Side-chain swaps in a minibinder against a bacterial CENP-V/GFA domain-containing protein

Target sequence: MKPSILPMTGKCRCGEVRFQITQSPLMTAACHCTGCQRMSGSAYSLTAMIPVDGFYVIEGDTVVGGLRGPQLHHNFCPSCMTWMFTRIEGVHTFVNVRPTLLEDANWFSPFIETMTVEKLDWATTPAKHSFQGFPAMDEMPDLIAEYAASS

Starting binder sequence: DPKESVLAAAERLLEADNNGDEKEARLLVDIFVFYLVFEDDISEDDVPEEVREIIRKYLEEAEQ

Here is the predicted structure of the unmutated complex.
């Protein structure tokens, strides 16, 4: 599934930080790893992988938190602590955005799911592709192309 | 096999760079960055030297 309308605005729980996506995702994912469980307080995290040229913070400031090592820059609203998006040090082409913060999240469905080796037994997703870890490195471009071709 | 996957990905990056497909090449570079940091079963030494130089080139350009 793809965003129904672009551009589309998203916001934190309190509304002080607002962001905008202007392009469709390269990929959609659910991650079952225990880090994502702890960060979200949920069975898994949800990600829309948005091209960097298609993502803008349009109002408010963010703070970085949730660090496990120096490279994952998880961005939060400093007032309400909503986890909104993640930038990865050295990665310049995409931003990982929390899709349920978008004004219309009903289009979102994970295309892939990762780290099922750490999933809660009851947690299921409708993902078309399921991985115990991450997809193989050379498989990622093919998955991105397959997602782009899907409706 | 993680090492064969790295070599296959390296071949794709080399092809994208040779073809002047800059958008595809930059995405592949970022995929390499992600996997080299987060996958324990691979290292920079698994990436052919020619491809490591291509990765360095795109990273330097992105950081300007």
């Amino acid at each position: 599934m793809k965003p129904s309308i672009l551009p589309m605005t998203g916001k934190c729980r309190c509304g002080e930080v607002r962001f905008q996506i202007t392009q469709s995702p390269l990929m959609t994912a659910a991650c079952h790893c225990t880090g994502c469980q702890r960060m979200s307080g949920s069975a898994y995290s949800l990600t829309a992988m948005i091209p960097v040229d298609g993502f803008y913070v349009i109002e408010g400031d963010t703070v970085v938190g949730g660090l496990r090592g120096p490279q994952l820059h998880h961005n939060f609203c400093p007032s309400c602590m909503t986890w909104m998006f993640t930038r990865i040090e050295g990665v310049h082409t995409f931003v990982n955005v929390r899709p349920t913060l978008l004004e219309d999240a009903n289009w979102f469905s994970p295309f892939i799911e990762t780290m099922t080796v750490e999933k809660l037994d009851w947690a299921t997703t409708p993902a078309k592709h399921s991985f115990q870890g991450f997809p193989a490195m050379d498989e990622m471009p093919d998955l991105i192309a397959e997602y782009a071709a899907s409706s | 096999d993680p090492k064969e996957s790295v070599l296959a990905a390296a071949e794709r990056l080399l092809e994208a760079d040779n073809n002047g497909d800059e958008k595809e090449a930059r995405l592949l570079v970022d995929i390499f960055v992600f996997y080299l940091v987060f996958e324990d079963d691979i290292s920079e030494d698994d990436v052919p030297e020619e491809v490591r130089e291509i990765i360095r080139k795109y990273l330097e350009e992105a950081e300007q």

The site combines a largely hydrophobic stretch of the target, from Phe134 to Ile144, with the strand and loop from Ile88 to Phe94 and a patch around Gln71 and Leu72. The 64-residue binder has three helices, and helix 2 supplies most of the contacts. Every structure and binding outcome here comes from computation, not experiment. All swaps are in the binder, and each mutant is made from the current lead, initially the starting design.

Mutant 1. Q: Characterise the predicted binding outcome of Leu27Lys+Ile31Asn+Ile42Ser. A: Greatly impaired binding. In helix 2, Leu27 lies against target Ile144 and Ile31 against target Met140 and Pro141, while loop residue Ile42 only grazes target Met137. The mutant cannot be placed reliably, so its contacts are unknown. Polar side chains probably suit this greasy surface poorly, though no single swap can be blamed.

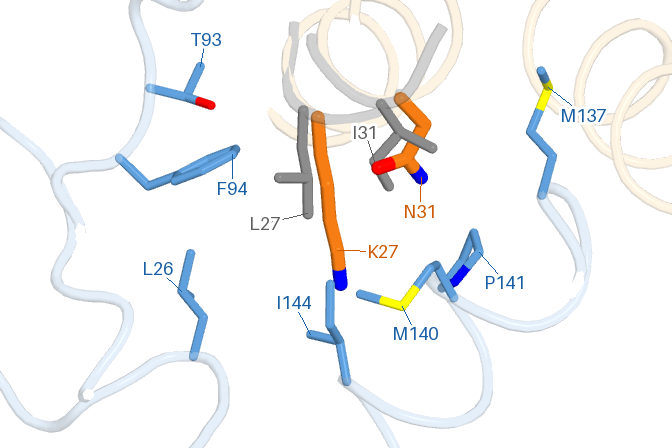
Leu27Lys and Ile31Asn overlaid on the lead's pose near target Met140, Pro141 and Ile144, with old side chains gray, new ones orange and target residues blue. Each close-up shows one of several predicted models, with close polar atoms joined by dashes; some don't hold up in repeat predictions, and the text doesn't count them.

Mutant 2. Q: If Pro2Ala+Phe34Met were built, would it be expected to outbind the current lead? A: Most likely, yes. Position 2 in helix 1 makes no lasting target contact either way. In helix 2, Met34 keeps the old ring's contact with target Ile88 but trades target Phe134 for Phe94, and binder Phe38 now reaches Ile88 too. Flexible methionine may fit this hydrophobic patch better, although its effect is not isolated. Both swaps carry forward.

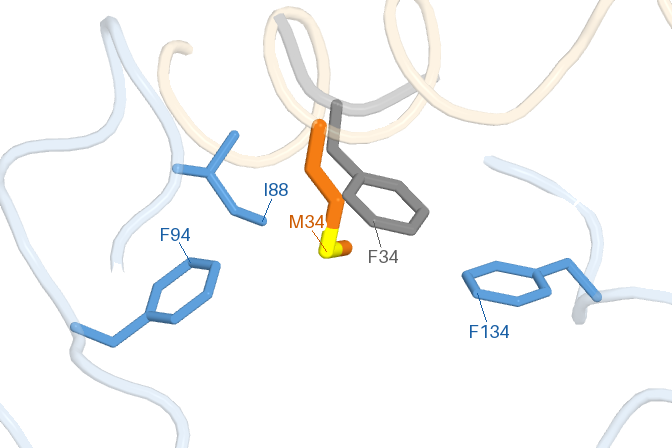
Phe34Met beside target Ile88, Phe94 and Phe134.

Mutant 3. Q: Determine whether predicted binding rises after Glu63Gln. A: No, it stays about flat. Glu63, at the end of helix 3, rests on target His92, whereas neutral Gln63 finds no stable partner. That peripheral contact seems to contribute little.

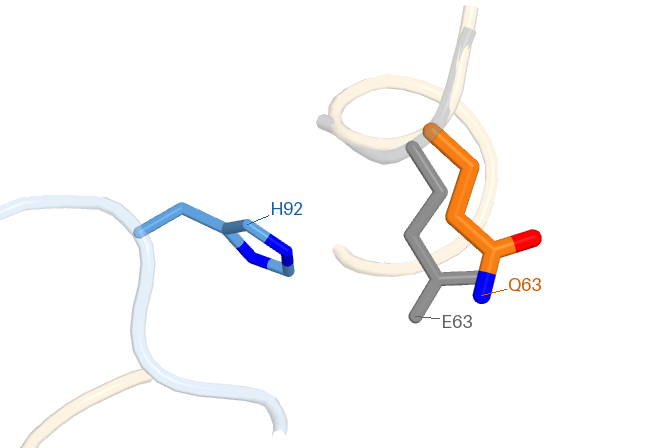
Glu63Gln near target His92.

Mutant 4. Q: Characterise the modelled binding outcome of Ala8Val+Arg26Pro+Ala62Pro. A: Severely impaired binding. Val8 in helix 1 still meets target Asp138, position 26 still only skims target Thr93, and Pro62 loses alanine's contact with target His92. These small differences hardly explain the drop. Proline lacks the backbone NH that helices depend on, so distortion of helices 2 and 3 is a plausible cause.

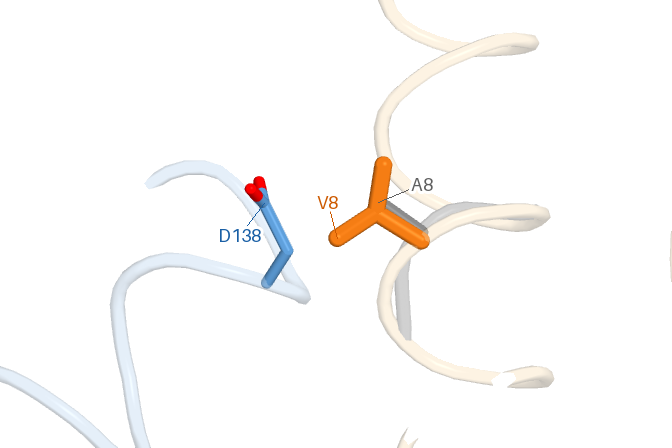
Ala8Val beside target Asp138.

Mutant 5. Q: Would Ser5Ala+Phe38Leu+Glu39Leu be predicted to beat the current lead? A: Yes, most likely. Ala5 in helix 1 gives up serine's hydrogen bonds to target Met137 and Asp138 and rests on target Ala136, which binder Tyr35 leaves. At the end of helix 2, Leu38 keeps target Leu72 and Phe134, cedes target Ile88 to binder Val37, and makes a backbone hydrogen bond to target Arg68. In the following loop, Leu39 settles against Phe134, which glutamate only brushed. Better nonpolar packing may be responsible, but the swaps share the credit. All three join the lead.

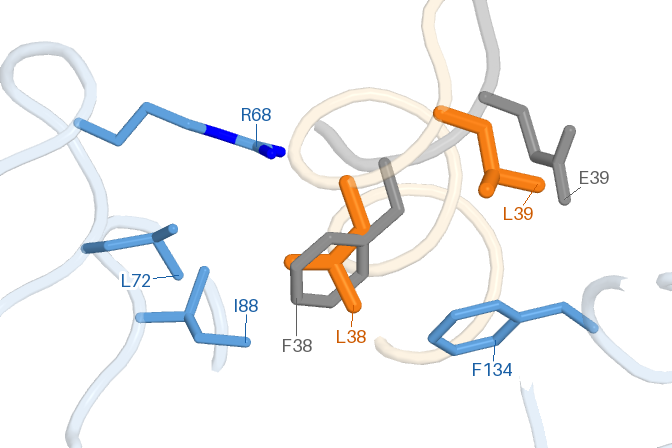
Phe38Leu and Glu39Leu among target Arg68, Leu72, Ile88 and Phe134.

Mutant 6. Q: Determine whether computed binding rises after Leu27Thr+Tyr35Phe. A: No, it falls steeply. The shorter Thr27 no longer reaches target Ile144. Phe35 stays against target Pro135, Met137 and Met140 but loses target Phe134 and, lacking tyrosine's hydroxyl, the hydrogen bond to the Pro135 backbone. Binder Leu38 also lets go of target Arg68. Either helix 2 swap could account for the fall.

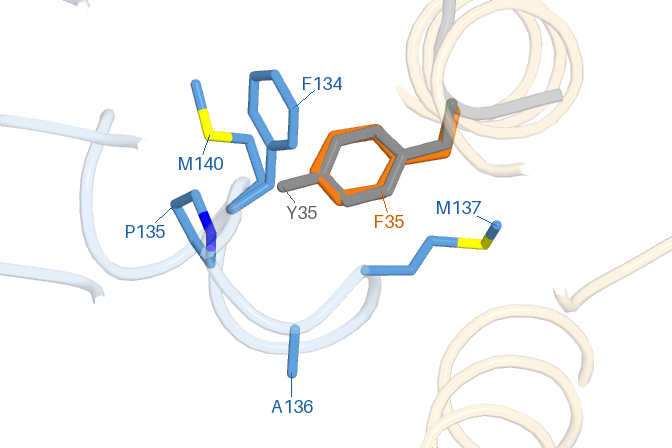
Tyr35Phe beside target Phe134, Pro135, Met137 and Met140.

Mutant 7. Q: Characterise the predicted binding outcome of Asp30Ser. A: Improved binding. Ser30 in helix 2 keeps aspartate's packing against target Val91 and Thr93, along with hydrogen bonds to Thr93 and to the backbone of His92 and Thr93. It adds contact with target Phe94, and binder Leu59 meets target Gly90, though binder Leu38 loses its bond to target Arg68. A small hydroxyl probably satisfies this loop without the cost of burying a charge. Ser30 is carried forward.

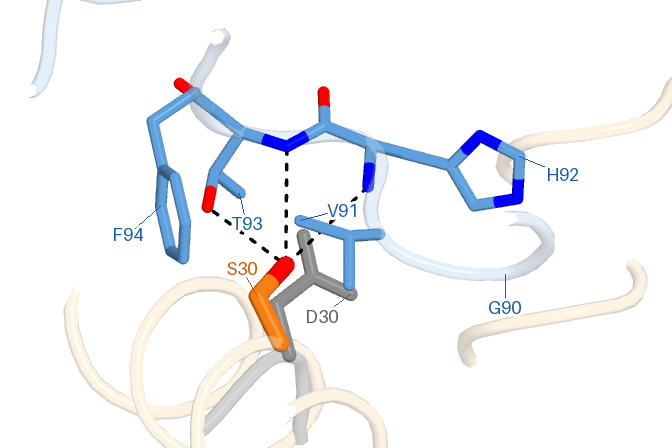
Asp30Ser against target Val91, His92, Thr93 and Phe94.

Mutant 8. Q: If Val33Ala were built, would it be expected to outbind the current lead? A: Probably not; they would be about even. Val33 in helix 2 covers target Gly90 and Val91, while alanine reaches only Gly90. The Val91 contact appears dispensable, perhaps because binder Ser30 also lies against that residue.

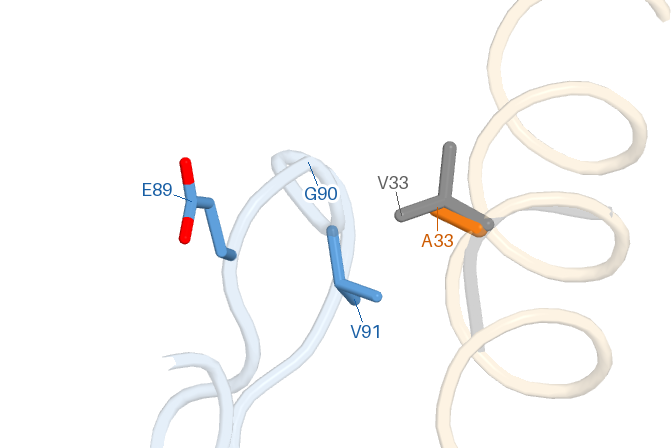
Val33Ala beside target Gly90 and Val91.

Mutant 9. Q: Determine whether modelled binding rises after Ala5Leu+Val37Ile+Glu63His. A: No, it drops sharply. Leu5 touches target Ala136 just as alanine does. Ile37 in helix 2 keeps target Gln71 and Leu72 but loses Ile88, and His63 gives up glutamate's packing and hydrogen bond with target His92. Binder Ile31 gains target Met137. Since Glu63Gln made little difference, added bulk at 5 or 37 is the likelier cause.

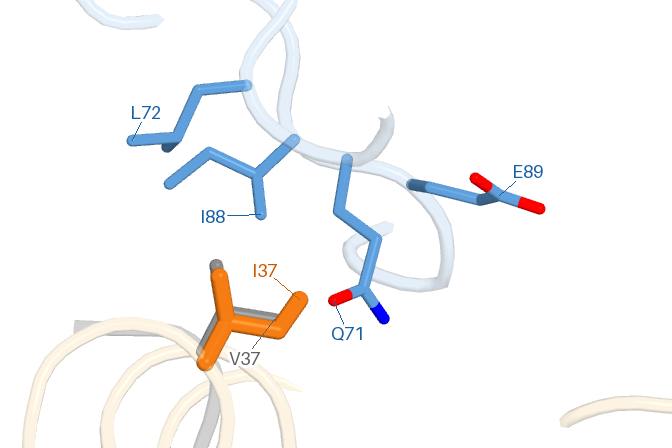
Val37Ile among target Gln71, Leu72 and Ile88.

Mutant 10. Q: Characterise the computed binding outcome of Val33Ile. A: Essentially unchanged binding. Isoleucine covers the same target Gly90 and Val91 as valine. Binder Val37 and Leu38 gain backbone hydrogen bonds to target Arg68, while Val37 loses target Leu72. With alanine also tolerated, position 33 seems undemanding about the size of a nonpolar side chain.

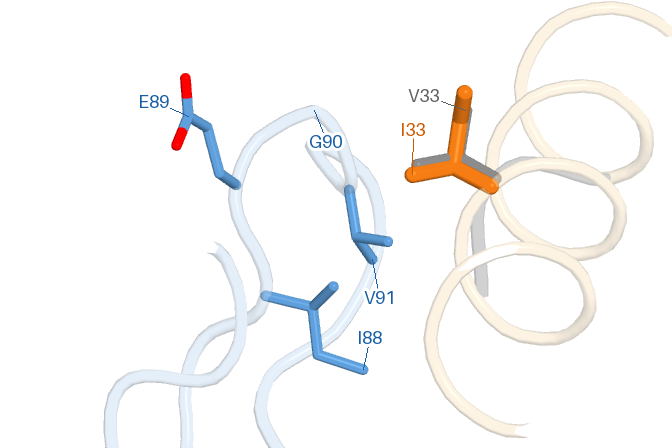
Val33Ile beside target Gly90 and Val91.

Mutant 11. Q: Would Ala5Arg+Val33Leu+Met34Lys be predicted to beat the current lead? A: Probably not; it would fall far short. Arg5 still meets target Ala136, Leu33 keeps target Gly90 but not Val91, and Lys34 takes methionine's place against target Ile88 and Phe94. Binder Ser30 loses its bonds to the target backbone and binder Val37 leaves Ile88, despite new contacts from binder Leu27 to target Pro141 and binder Ile31 to target Met137. A charge buried at 34 is a likely culprit, though the other swaps may contribute.

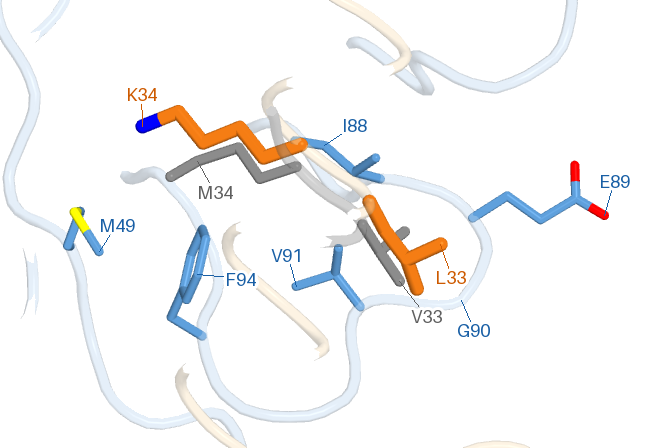
Met34Lys and Val33Leu near target Ile88, Gly90, Val91 and Phe94.

Mutant 12. Q: Determine whether predicted binding rises after Ala5Ile+Leu28Phe+Glu63Pro. A: No, it falls a long way. Ile5 adds target Met137 to its Ala136 contact, but binder Val6 loses Met137 and binder Val37 loses target Leu72. Phe28 in helix 2 meets target Pro141 as leucine does, and Pro63 releases target His92. Larger side chains may push the helices out of position, or proline may disturb the end of helix 3.

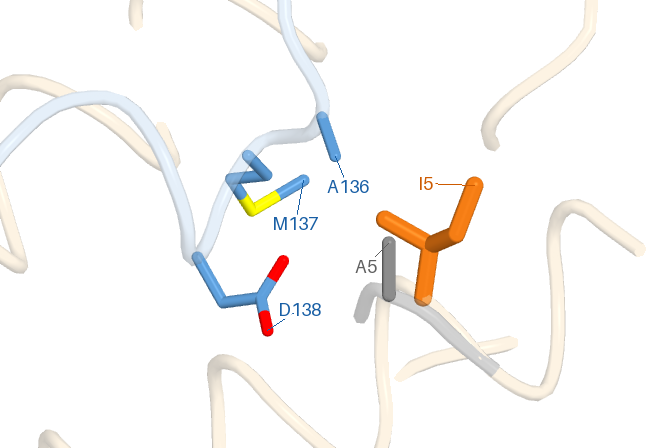
Ala5Ile beside target Ala136, Met137 and Asp138.

Mutant 13. Q: Characterise the modelled binding outcome of Ser30His+Ile31Phe+Leu39Trp. A: Greatly impaired binding. In the lead, Ser30 nestles against target Val91 to Phe94, Ile31 against target Met140 and Pro141, and Leu39 against target Phe134. With rings at all three positions, no trustworthy binding arrangement emerges. Crowding in the middle of helix 2 is a reasonable guess, but there are no new contacts to check it against.

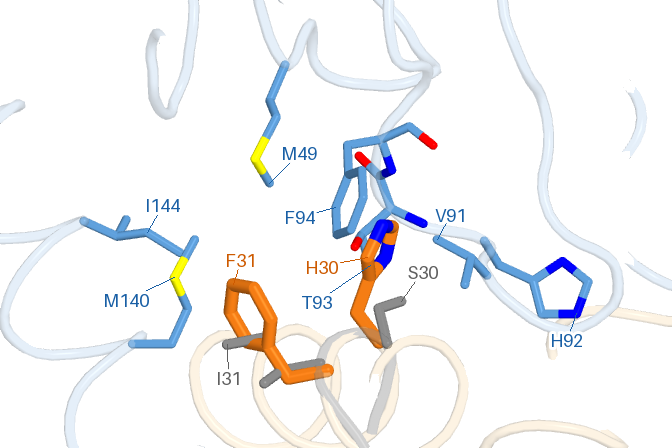
Ser30His and Ile31Phe overlaid on the lead's pose near target Val91, Thr93, Phe94 and Met140.

Mutant 14. Q: If Val37Ile+Leu59Tyr were built, would it be expected to outbind the current lead? A: Probably not; it would fall short. Ile37 keeps target Gln71 and Ile88 but loses Leu72, while Tyr59 in helix 3 lies on target Gly90 just as leucine does. Both mutants containing Ile37 lose one of valine's partners, which suggests a snug space, although tyrosine's part is unresolved.

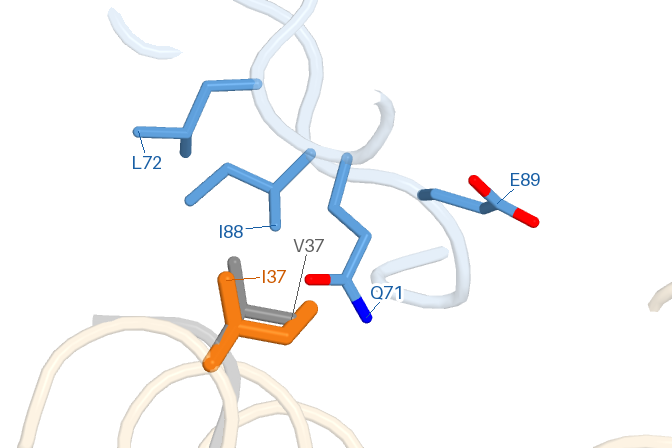
Val37Ile with target Gln71, Leu72 and Ile88.

Mutant 15. Q: Determine whether computed binding rises after Leu59Gln. A: No, it stays roughly level. Leucine's packing against target Gly90 gives way to a hydrogen bond from glutamine to that residue's backbone. An accessible glycine suits either kind of partner, and the two appear to be of similar value.

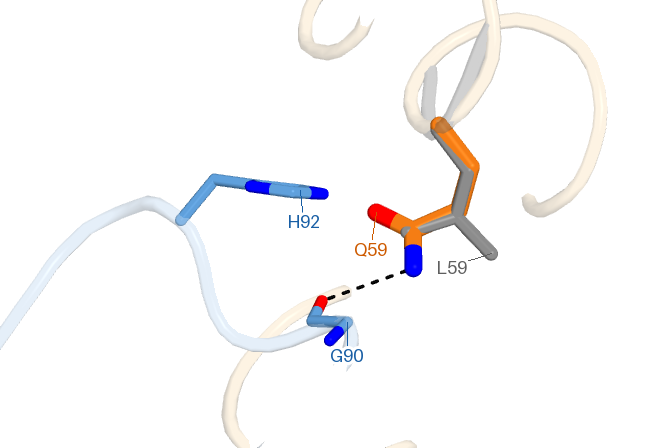
Leu59Gln near target Gly90 and His92.

Mutant 16. Q: Characterise the predicted binding outcome of Ala5Gly. A: Little change in binding. Without the methyl group that rests on target Ala136, Gly5 only skims target Ala136 to Asp138. Binder Val6 loses target Met137 and binder Val37 loses target Leu72, while binder Leu38 bonds to target Arg68. The methyl seems unnecessary, and those neighbouring contacts can apparently shift at little cost.

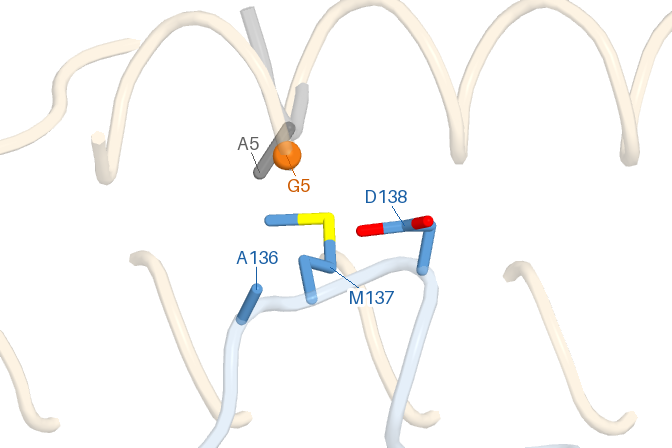
Ala5Gly beside target Ala136, Met137 and Asp138.

Mutant 17. Q: Would Ala5Ser+Ala9Leu+Val33Ile be predicted to beat the current lead? A: Probably not; the two would be on a par. Ser5 exchanges packing on target Ala136 for hydrogen bonds to target Met137 and Asp138, and binder Tyr35 picks up Ala136. Leu9 in helix 1 keeps Met137 and Asp138 and extends to target Pro141, while Ile33 matches valine's contacts. Position 9 seems to have room for leucine, but the added contacts bring no net gain.

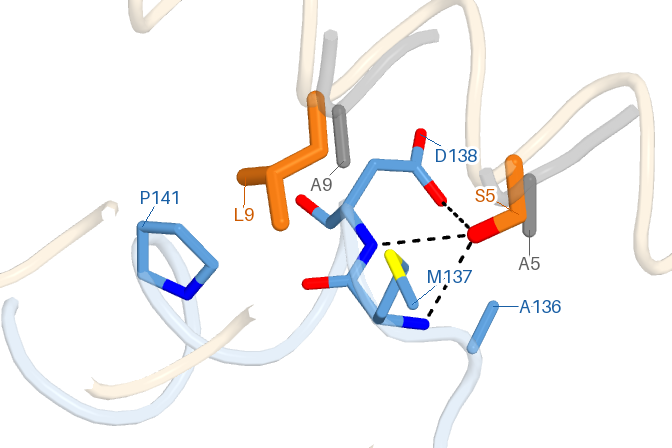
Ala5Ser and Ala9Leu along target Ala136, Met137, Asp138 and Pro141.

Mutant 18. Q: Determine whether modelled binding rises after Leu39Ala. A: No, it holds about steady. Alanine still touches target Phe134, so this loop position does not seem to need a long side chain. Any benefit of the earlier Glu39Leu may have come from removing the charge.

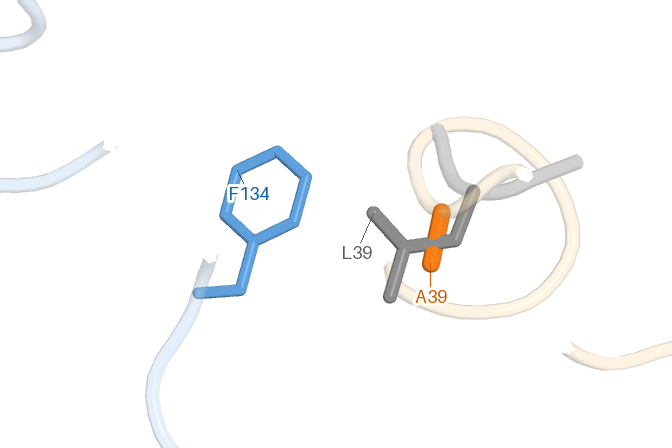
Leu39Ala beside target Phe134.

Mutant 19. Q: Characterise the computed binding outcome of Ala5Ser. A: Effectively unchanged binding. Ser5 keeps target Ala136 and hydrogen-bonds to target Asp138 and the backbone of Met137 and Asp138, while binder Tyr35 loses target Met140. The new bonds may merely replace bonds to water. This suggests that mutant 5 owed its gain to the swaps at 38 and 39.

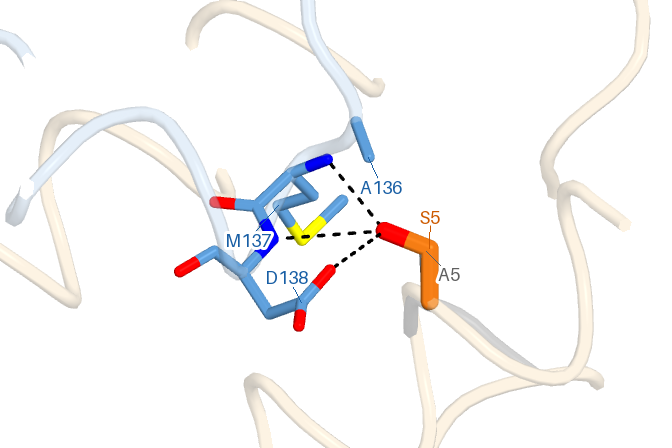
Ala5Ser beside target Ala136, Met137 and Asp138.

The best design overall is mutant 7, which carries Pro2Ala+Ser5Ala+Asp30Ser+Phe34Met+Phe38Leu+Glu39Leu. It is predicted to bind far better than the starting design, with a confidently modelled interface.

Final binder sequence: DAKEAVLAAAERLLEADNNGDEKEARLLVSIFVMYLVLLDDISEDDVPEEVREIIRKYLEEAEQ

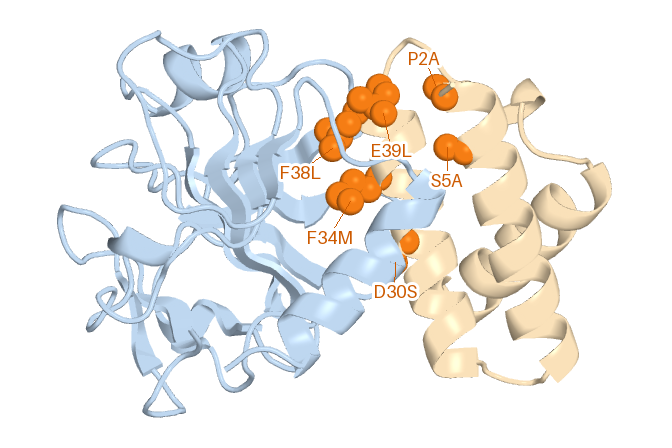
The final complex, with the target pale blue, the binder pale orange and side chains that differ from the start shown as orange spheres.

The predictions favor a binder whose helix 2 presents a closely fitted, mostly nonpolar face. That means Leu27 and Ile31 against target Ile144, Met140 and Pro141, flexible Met34 against target Ile88 and Phe94, and Val37 and Leu38 around target Leu72. Tyr35 adds a ring for packing and a hydroxyl for the target Pro135 backbone. These preferences come from swaps made in groups. The clearest individual gain is small, neutral Ser30, which hydrogen-bonds to the target loop at His92 and Thr93. Binder Arg12 and Asp40 form salt bridges with target Asp142 and Arg68, though neither was varied.

The edges are more forgiving in these models. Position 5 accepts glycine, alanine or serine, 33 accepts alanine, valine or isoleucine, 39 leucine or alanine, 59 leucine or glutamine, and 63 glutamate or glutamine. The predictions argue against polar or charged side chains at 27, 31 and 34, added bulk at 5, 30, 31 and 37, loss of the Tyr35 hydroxyl, and prolines introduced into helices, although each was seen only alongside other swaps.